User: A loop tyrosine stands out on the face of a bacterial HNH endonuclease where this nanobody is modelled to sit.

Target: MSNFDNQQVKRVSEFVQKYMRDNKIDKMSADECAEILASNGILSNTVGPKPGFNFRQMLRDGRDGIIDLVDGAYQVRPKAKWIIFNNPNKKTSP

Starting binder: QVQLVESGGGLVQAGASLRLSCAASGSLVNNPDGLLGWYRQAPGKQRELVAAISTDGSNTNYADSVKGRFTISRDRAKNMVYLQMNSLKPEDTAVYYCNFAILRDGRIRDSWGQGTQVTVSS

The predicted pose of the binder on its target:
Amino acid sequence: MSNFDNQQVKRVSEFVQKYMRDNKIDKMSADECAEILASNGILSNTVGPKPGFNFRQMLRDGRDGIIDLVDGAYQVRPKAKWIIFNNPNKKTSP
Amino acid sequence: QVQLVESGGGLVQAGASLRLSCAASGSLVNNPDGLLGWYRQAPGKQRELVAAISTDGSNTNYADSVKGRFTISRDRAKNMVYLQMNSLKPEDTAVYYCNFAILRDGRIRDSWGQGTQVTVSS
Repeated sequence: MSNFDNQQVKRVSEFVQKYMRDNKIDKMSADECAEILASNGILSNTVGPKPGFNFRQMLRDGRDGIIDLVDGAYQVRPKAKWIIFNNPNKKTSP
Repeated sequence: QVQLVESGGGLVQAGASLRLSCAASGSLVNNPDGLLGWYRQAPGKQRELVAAISTDGSNTNYADSVKGRFTISRDRAKNMVYLQMNSLKPEDTAVYYCNFAILRDGRIRDSWGQGTQVTVSS
């Protein structure tokens, strides 16, 4: 069971991708994403034992198929560090 | 402390193949938290990921636009990263950059090569 749903994943994905696109950032760590999500009221960064835990739980639940995976999420190696890639040329409209 | 030098770019016809090489050296280049990869930037567009590979060669990530056509690989003994580009299209025209990224203190640290031009004519 996940504390998140796919509507939250979509909101998080859209925000992070827009942030990277607007700031011309190629990729971000999970901790960097957690900071901007909390600063903008999208996802709290005070859940769990340390900063980044809440967002990383969303990433793990997506990897495990319980919810959708956050757009751009990639795990550097199995069960380790996460990177969120910017997909800036993926747009379908002008 | 990572140095990246690309080679293998050039002008080719649509449908051709081309292999890009990146000599990737330095103290962190084999760190398991590192990620090697190829990015590209076409005129008027933002730089985009093409392919990424873990330092041990076992874990890859590809942009949707290149899946099935491009293959990233790594030769750890020679400190090389390769991008095999098959079935090239004019849309693949760009400057291609080798990248090394590593997470340190919760932040991504990047090293970039100088870039190599790939031009695909119809």

What surrounds that tyrosine?

Model: On the target, Tyr74 forms a hydrophobic patch with Val76, Ile83 and Phe85, bordered by charged residues such as Lys27, Arg77 and Lys81. Numbering is sequential along each chain and follows no antibody scheme. None of these binders has been made or assayed, so structures and outcomes alike are computed.

User: In the binder, Asp33 forms a salt bridge with target Arg77, Leu103 touches Ser29, Lys81 and Ile83, and Ile108 lies against Lys27, Met28, Ser29 and Ile83. Are Asp33Tyr, Leu103Met and Ile108Gln tolerated together?

Model: No, predicted affinity drops sharply, and the start remains the incumbent, the best design so far. No reliable binding mode emerges. Removing a salt bridge and making a packed side chain polar are plausible costs, but they cannot be separated.

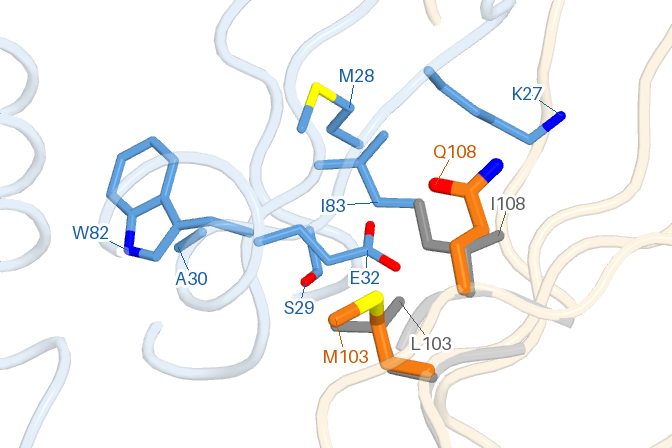
Ile108Gln and Leu103Met are overlaid on the earlier pose near target Lys27, Ser29 and Ile83, with old side chains gray, new ones orange and target residues blue. These views use one predicted model apiece and draw its polar contacts as dashes; the text follows the consensus of the predictions, so the two can differ.

User: Binder Leu35, in CDR1, rests on target Tyr74 and Phe85. Would Leu35Gly be an affinity-maturing substitution?

Model: No, it erodes predicted affinity. Glycine makes no lasting contact, and binder Asp33 loses its salt bridge to Arg77. Removing the side chain probably leaves the hydrophobic patch poorly covered.

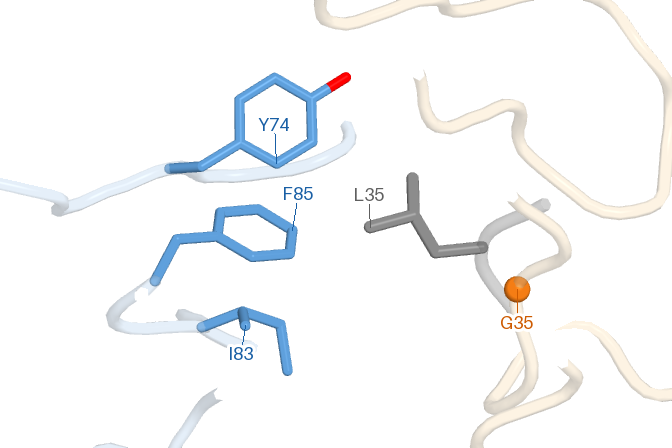
Leu35Gly is shown with target Tyr74, Ile83 and Phe85.

User: Binder Pro32 meets target Arg77 through packing and a backbone hydrogen bond, while Leu35 covers the aromatics and Ile108 the Lys27 strand. Is Pro32Ile with Leu35Met and Ile108Arg enhancing, neutral or detrimental?

Model: Strongly detrimental in the prediction, and the candidate cannot be placed with confidence. Arginine would bring positive charge near target Lys27, though any of these substitutions could contribute.

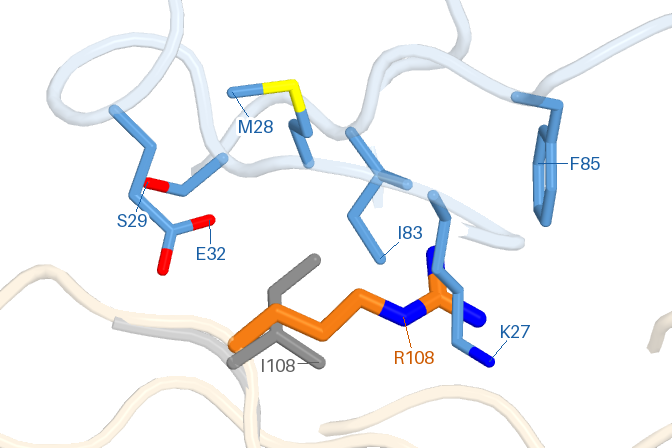
Ile108Arg is overlaid on the earlier pose beside target Lys27, Met28, Glu32 and Ile83.

User: If Leu35Val shortened the leucine on target Tyr74 and Phe85, would the binder lose grip?

Model: No, its predicted grip tightens, and this candidate becomes the incumbent. Valine touches Tyr74, Val76 and Ile83. Binder Ala52 now reaches Phe85 and the Ser54 backbone bonds to Tyr74, although Glu48 loses its hydrogen bond to target Asn89. A compact hydrophobic side chain seems to let CDR2 settle closer.

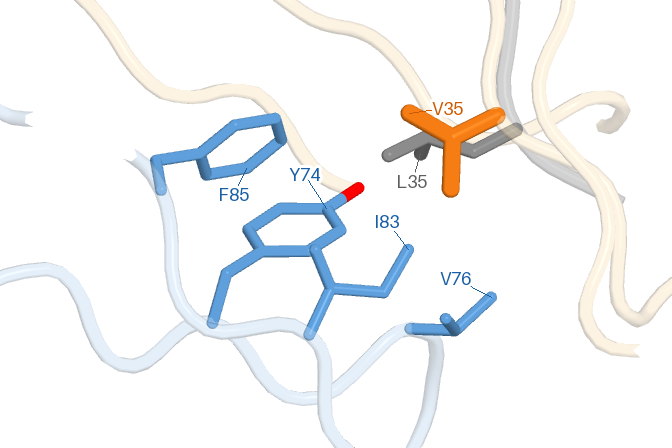
Leu35Val is shown among target Tyr74, Val76, Ile83 and Phe85.

User: Binder Asn59, in CDR2, touches target Tyr74 and hydrogen-bonds with it and the backbone of Gln75 and Val76. In CDR3, Ile108 lies against target Lys27 and Asp110 pairs with its charge. How would Asn59Arg, Ile108Val and Asp110Glu change engagement?

Model: Predicted engagement is about unchanged, so the incumbent stays. Arginine stretches along target Tyr74, Val76, Arg77 and Pro78 but gives up the bonds to Gln75 and Val76. Valine loses Ile83, and glutamate keeps the Lys27 bridge while approaching negative Asp26. Gains and losses may cancel.

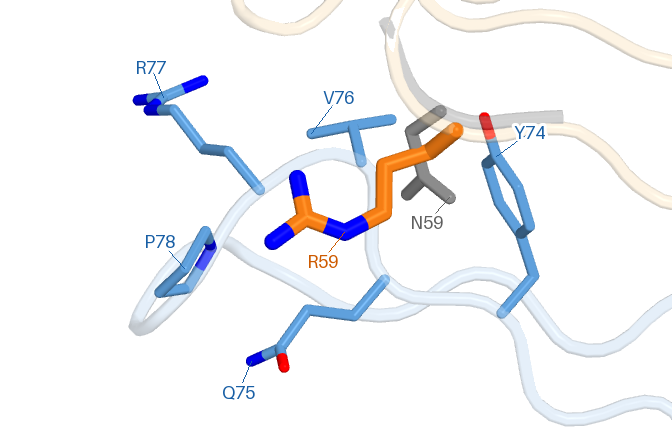
Asn59Arg is shown along the target loop from Tyr74 to Pro78.

User: Is Asn59Arg alone tolerated, given the asparagine's hydrogen bonds to that loop?

Model: Yes, with predicted affinity essentially unchanged, and it is not adopted here. Arginine keeps the bonds to target Tyr74 and Gln75 and trades the Val76 bond for packing, apparently an even exchange.

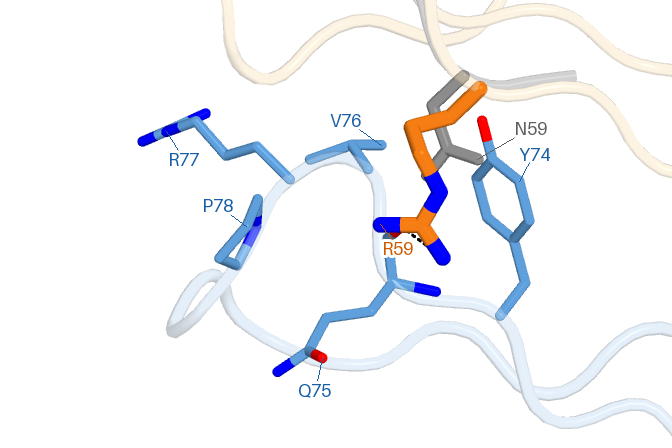
Asn59Arg is shown beside target Tyr74, Gln75 and Val76.

User: Binder Ser54, in CDR2, bonds through its backbone to target Tyr74. Would Ser54Phe mature affinity?

Model: No, computed affinity declines. The ring lies against Tyr74, Gln75 and Val76, but the backbone bond disappears, binder Asn59 loses its bonds to Gln75 and Val76, and Val35 parts from Tyr74. The bulk probably props the surfaces apart.

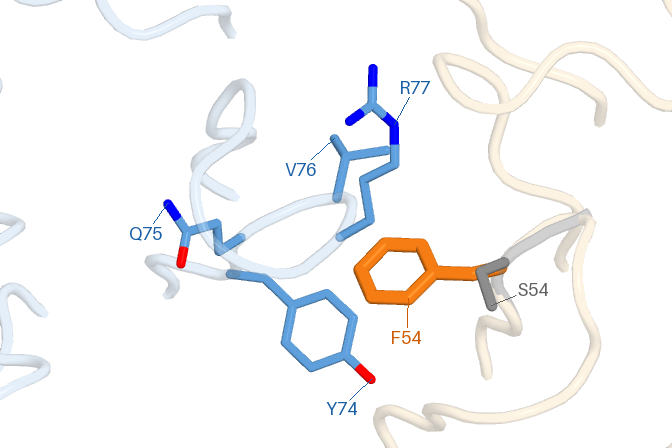
Ser54Phe is shown against target Tyr74, Gln75 and Val76.

User: Binder Val35 touches target Tyr74, Val76 and Ile83. How would you classify Val35Met?

Model: Detrimental to predicted affinity. Methionine reaches the same residues and new hydrogen bonds appear elsewhere, but binder Ser54 loses its bond to Tyr74. The longer chain may undo the close fit that valine allows.

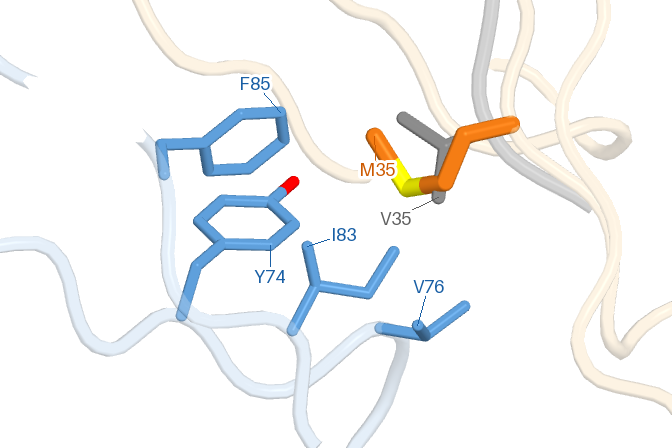
Val35Met is shown with target Tyr74, Val76, Ile83 and Phe85.

User: Binder Ser54 and Asn59 both bond to target Tyr74, and Ala101 in CDR3 touches Lys27. Would a candidate with Ser54Tyr, Asn59Arg and Ala101Tyr lose grip?

Model: Yes, its modelled grip loosens greatly. Tyr54 meets target Val76 and Tyr101 meets Lys27 and Ile83, but binder positions 35, 54 and 59 all leave Tyr74, and the Asp33 salt bridge breaks. Since Asn59Arg alone is neutral, crowding by one or both new tyrosines is the likelier cause.

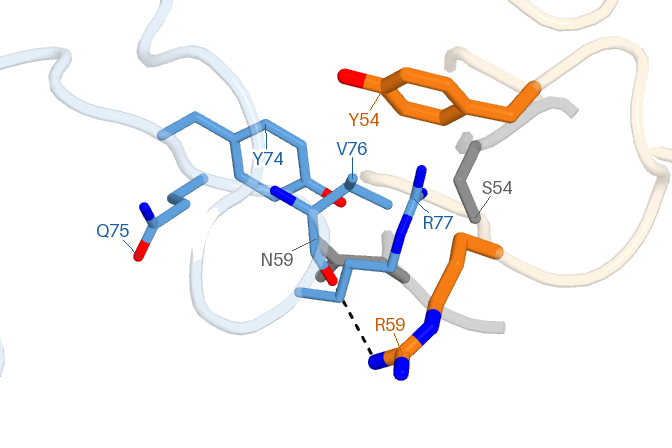
Asn59Arg and Ser54Tyr are shown near target Tyr74, Val76 and Arg77.

User: In CDR3, Leu103 touches target Ser29 and Lys81, and the Gly106 backbone bonds to Ser29. How would Leu103Val and Gly106Asp, with Asn59Arg at the Tyr74 loop, change engagement?

Model: They strengthen predicted engagement, and all three join Val35 in the new incumbent. Asp106 keeps the Ser29 bond and forms a salt bridge with Lys81, despite lying near target Asp31. Val103 retains leucine's partners, Arg59 rests on Tyr74 and Val76, and binder Arg107 gains packing against Glu32. The neutral result for Asn59Arg alone points toward the CDR3 pair, without isolating either member.

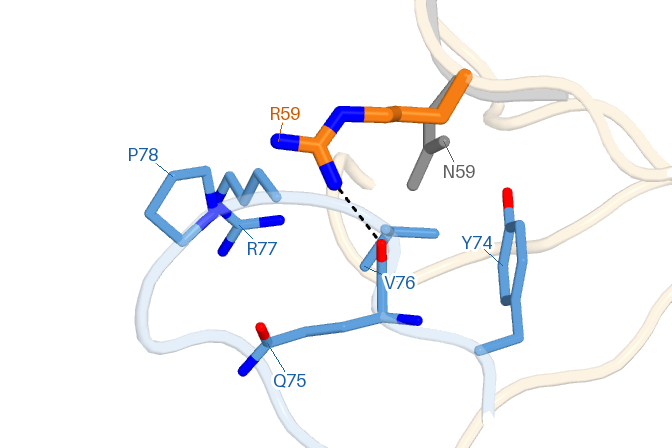
Asn59Arg is shown with target Tyr74, Val76 and Arg77.

User: Binder Pro32 bonds through its backbone to target Arg77, Ala101 touches Lys27, and Asp106 pairs with Lys81. Are Pro32Phe, Ala101Asn and Asp106Asn tolerated?

Model: No, predicted affinity falls. Phe32 only grazes Val76 and Arg77, without the backbone bond. Asn101 still touches Lys27, and Asn106 replaces the salt bridge with hydrogen bonds to Asp31 and Lys81. Losing proline's rigidity may unsettle CDR1, but the blame cannot be assigned.

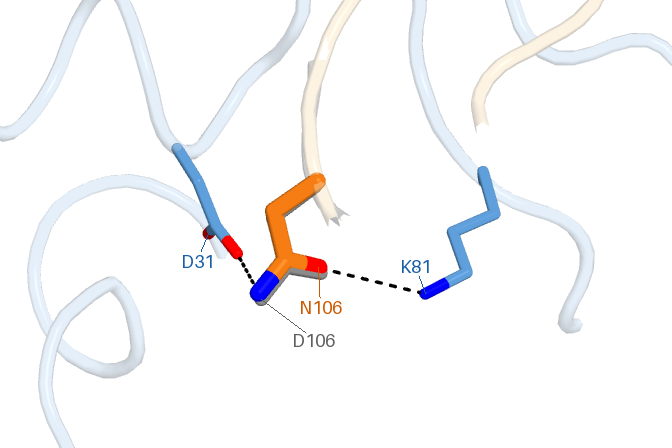
Asp106Asn is shown with target Asp31 and Lys81.

User: Binder Gly34 skims target Val76, Val35 touches Tyr74 and Ile83, and Ile108 spans Lys27, Met28, Ser29 and Ile83. Would Gly34Met, Val35Met and Ile108Leu count as affinity maturation?

Model: No, they erode computed affinity. Met34 gains little contact and Leu108 loses Ser29. Met35 covers more of the hydrophobic patch, yet binder Ser54 again loses its Tyr74 bond. That echoes Val35Met alone, which may explain part of the decline.

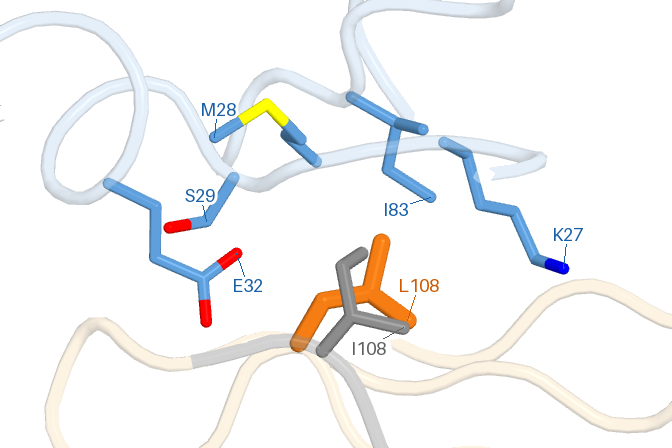
Ile108Leu is shown beside target Lys27, Met28, Ser29 and Ile83.

User: Binder Thr60, in CDR2, only brushes target Tyr74. Is Thr60Ser enhancing, neutral or detrimental?

Model: Neutral in the prediction, so the incumbent stands. Serine has no persistent contact, and binder Arg59 stops packing against Tyr74 at no evident cost. The threonine methyl group probably contributes little.

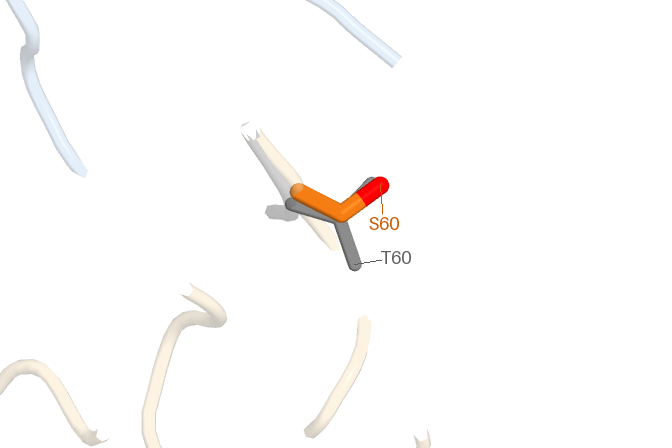
Thr60Ser is shown with no target residue near enough to draw.

User: Binder Asp33 pairs with target Arg77. Would Asp33Glu loosen the grip?

Model: No, the expected grip stays about the same, and aspartate is retained. Glutamate preserves the salt bridge, touches target Ala80 and bonds to the Lys81 backbone. The shared negative charge seems to matter more than the extra reach.

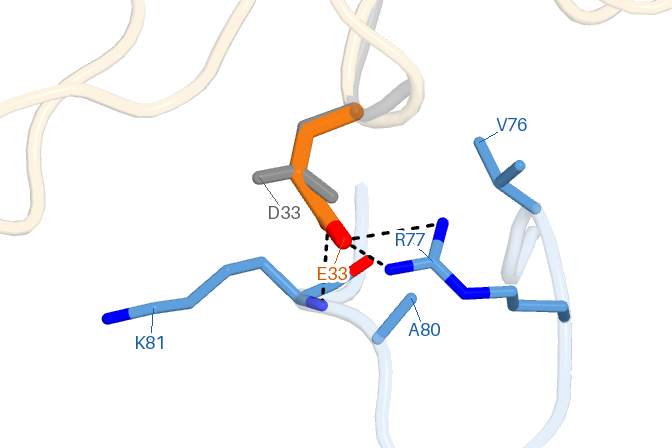
Asp33Glu is shown near target Arg77, Ala80 and Lys81.

User: Binder Ile53, in CDR2, hardly reaches target Tyr74. How would Ile53Ala change engagement?

Model: It leaves modelled engagement much as it is and is not carried forward. Alanine is just as marginal, suggesting that this side chain does little at the interface.

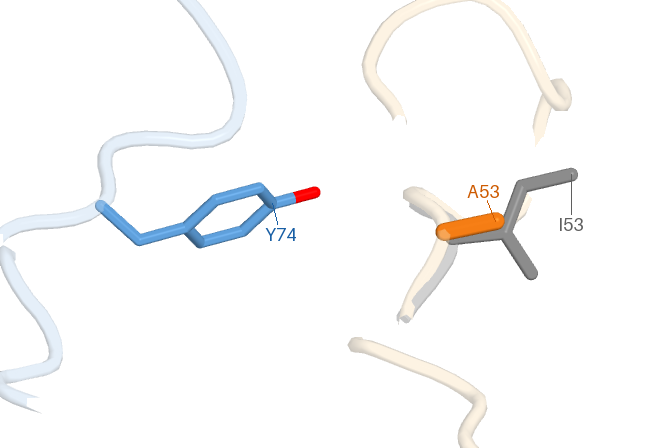
Ile53Ala is shown with target Tyr74.

User: Binder Asp106 bonds to target Ser29 and pairs with Lys81, close to Asp31. Is Asp106Tyr tolerated?

Model: Yes, predicted affinity holds roughly level, and the incumbent stays. Tyrosine keeps the backbone bond to Ser29 and the packing against Asp31. It sheds both the salt bridge and the like-charge pairing, which may offset each other, so the bridge does not appear essential.

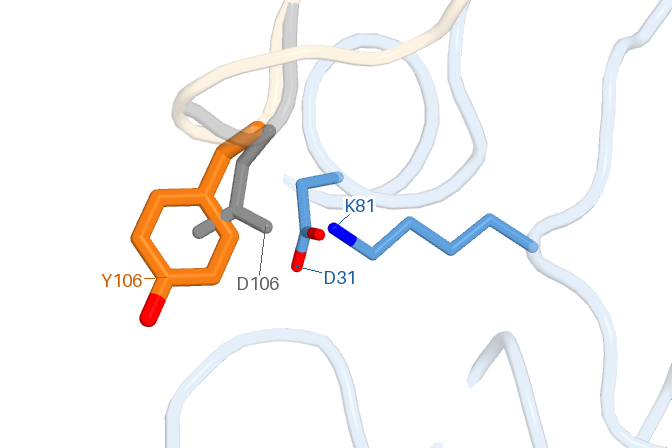
Asp106Tyr is shown beside target Asp31 and Lys81.

User: Binder Val35 rests on target Tyr74 and Ile83. Would Val35Asp mature affinity?

Model: No, it lowers predicted affinity. Aspartate keeps Ile83 but loses Tyr74, and burying a charge against this hydrophobic patch is probably costly.

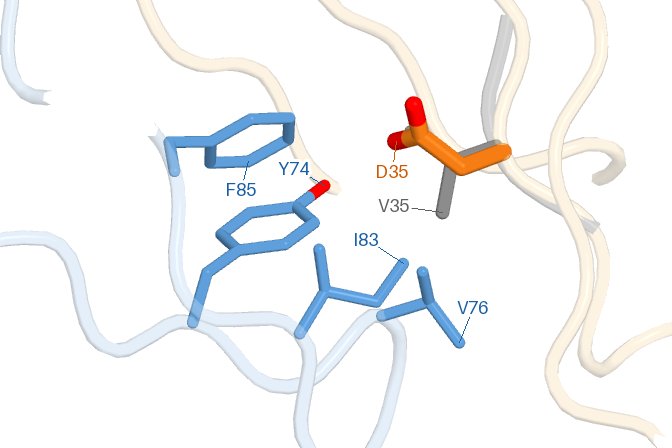
Val35Asp is shown among target Tyr74, Val76, Ile83 and Phe85.

User: Which design comes out best overall?

Model: The incumbent carrying Leu35Val, Asn59Arg, Leu103Val and Gly106Asp. It is predicted to be far better than the start, with a confidently modelled interface.

Final binder: QVQLVESGGGLVQAGASLRLSCAASGSLVNNPDGVLGWYRQAPGKQRELVAAISTDGSRTNYADSVKGRFTISRDRAKNMVYLQMNSLKPEDTAVYYCNFAIVRDDRIRDSWGQGTQVTVSS

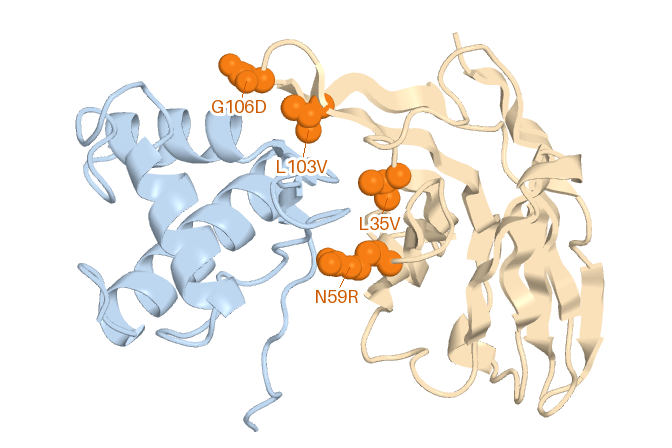
The whole final complex shows the target in pale blue and the binder in pale orange, with side chains that differ from the start as orange spheres.

User: What does this target want from a binder?

Model: The predictions favor a close fit around target Tyr74. Binder position 35 does best with a compact hydrophobic side chain, as valine beats leucine, methionine, glycine and aspartate. A small residue at 54 suits the backbone bond to Tyr74, and 59 accepts asparagine or arginine.

Around that patch, the favored designs keep binder Pro32 and an acid at 33 facing target Arg77, plus an acid at 110 and a branched hydrophobic residue at 108 against Lys27, though much of this evidence comes from combined substitutions. Valine at 103 and aspartate at 106 are favored together, with tyrosine also accepted at 106. Binder positions 53 and 60 tolerate trimming.

The predictions argue against aromatic bulk at 54 and, less certainly, against polar or charged residues at 108. Added contact tends not to help when it disturbs the hydrogen bonds along the Tyr74 loop.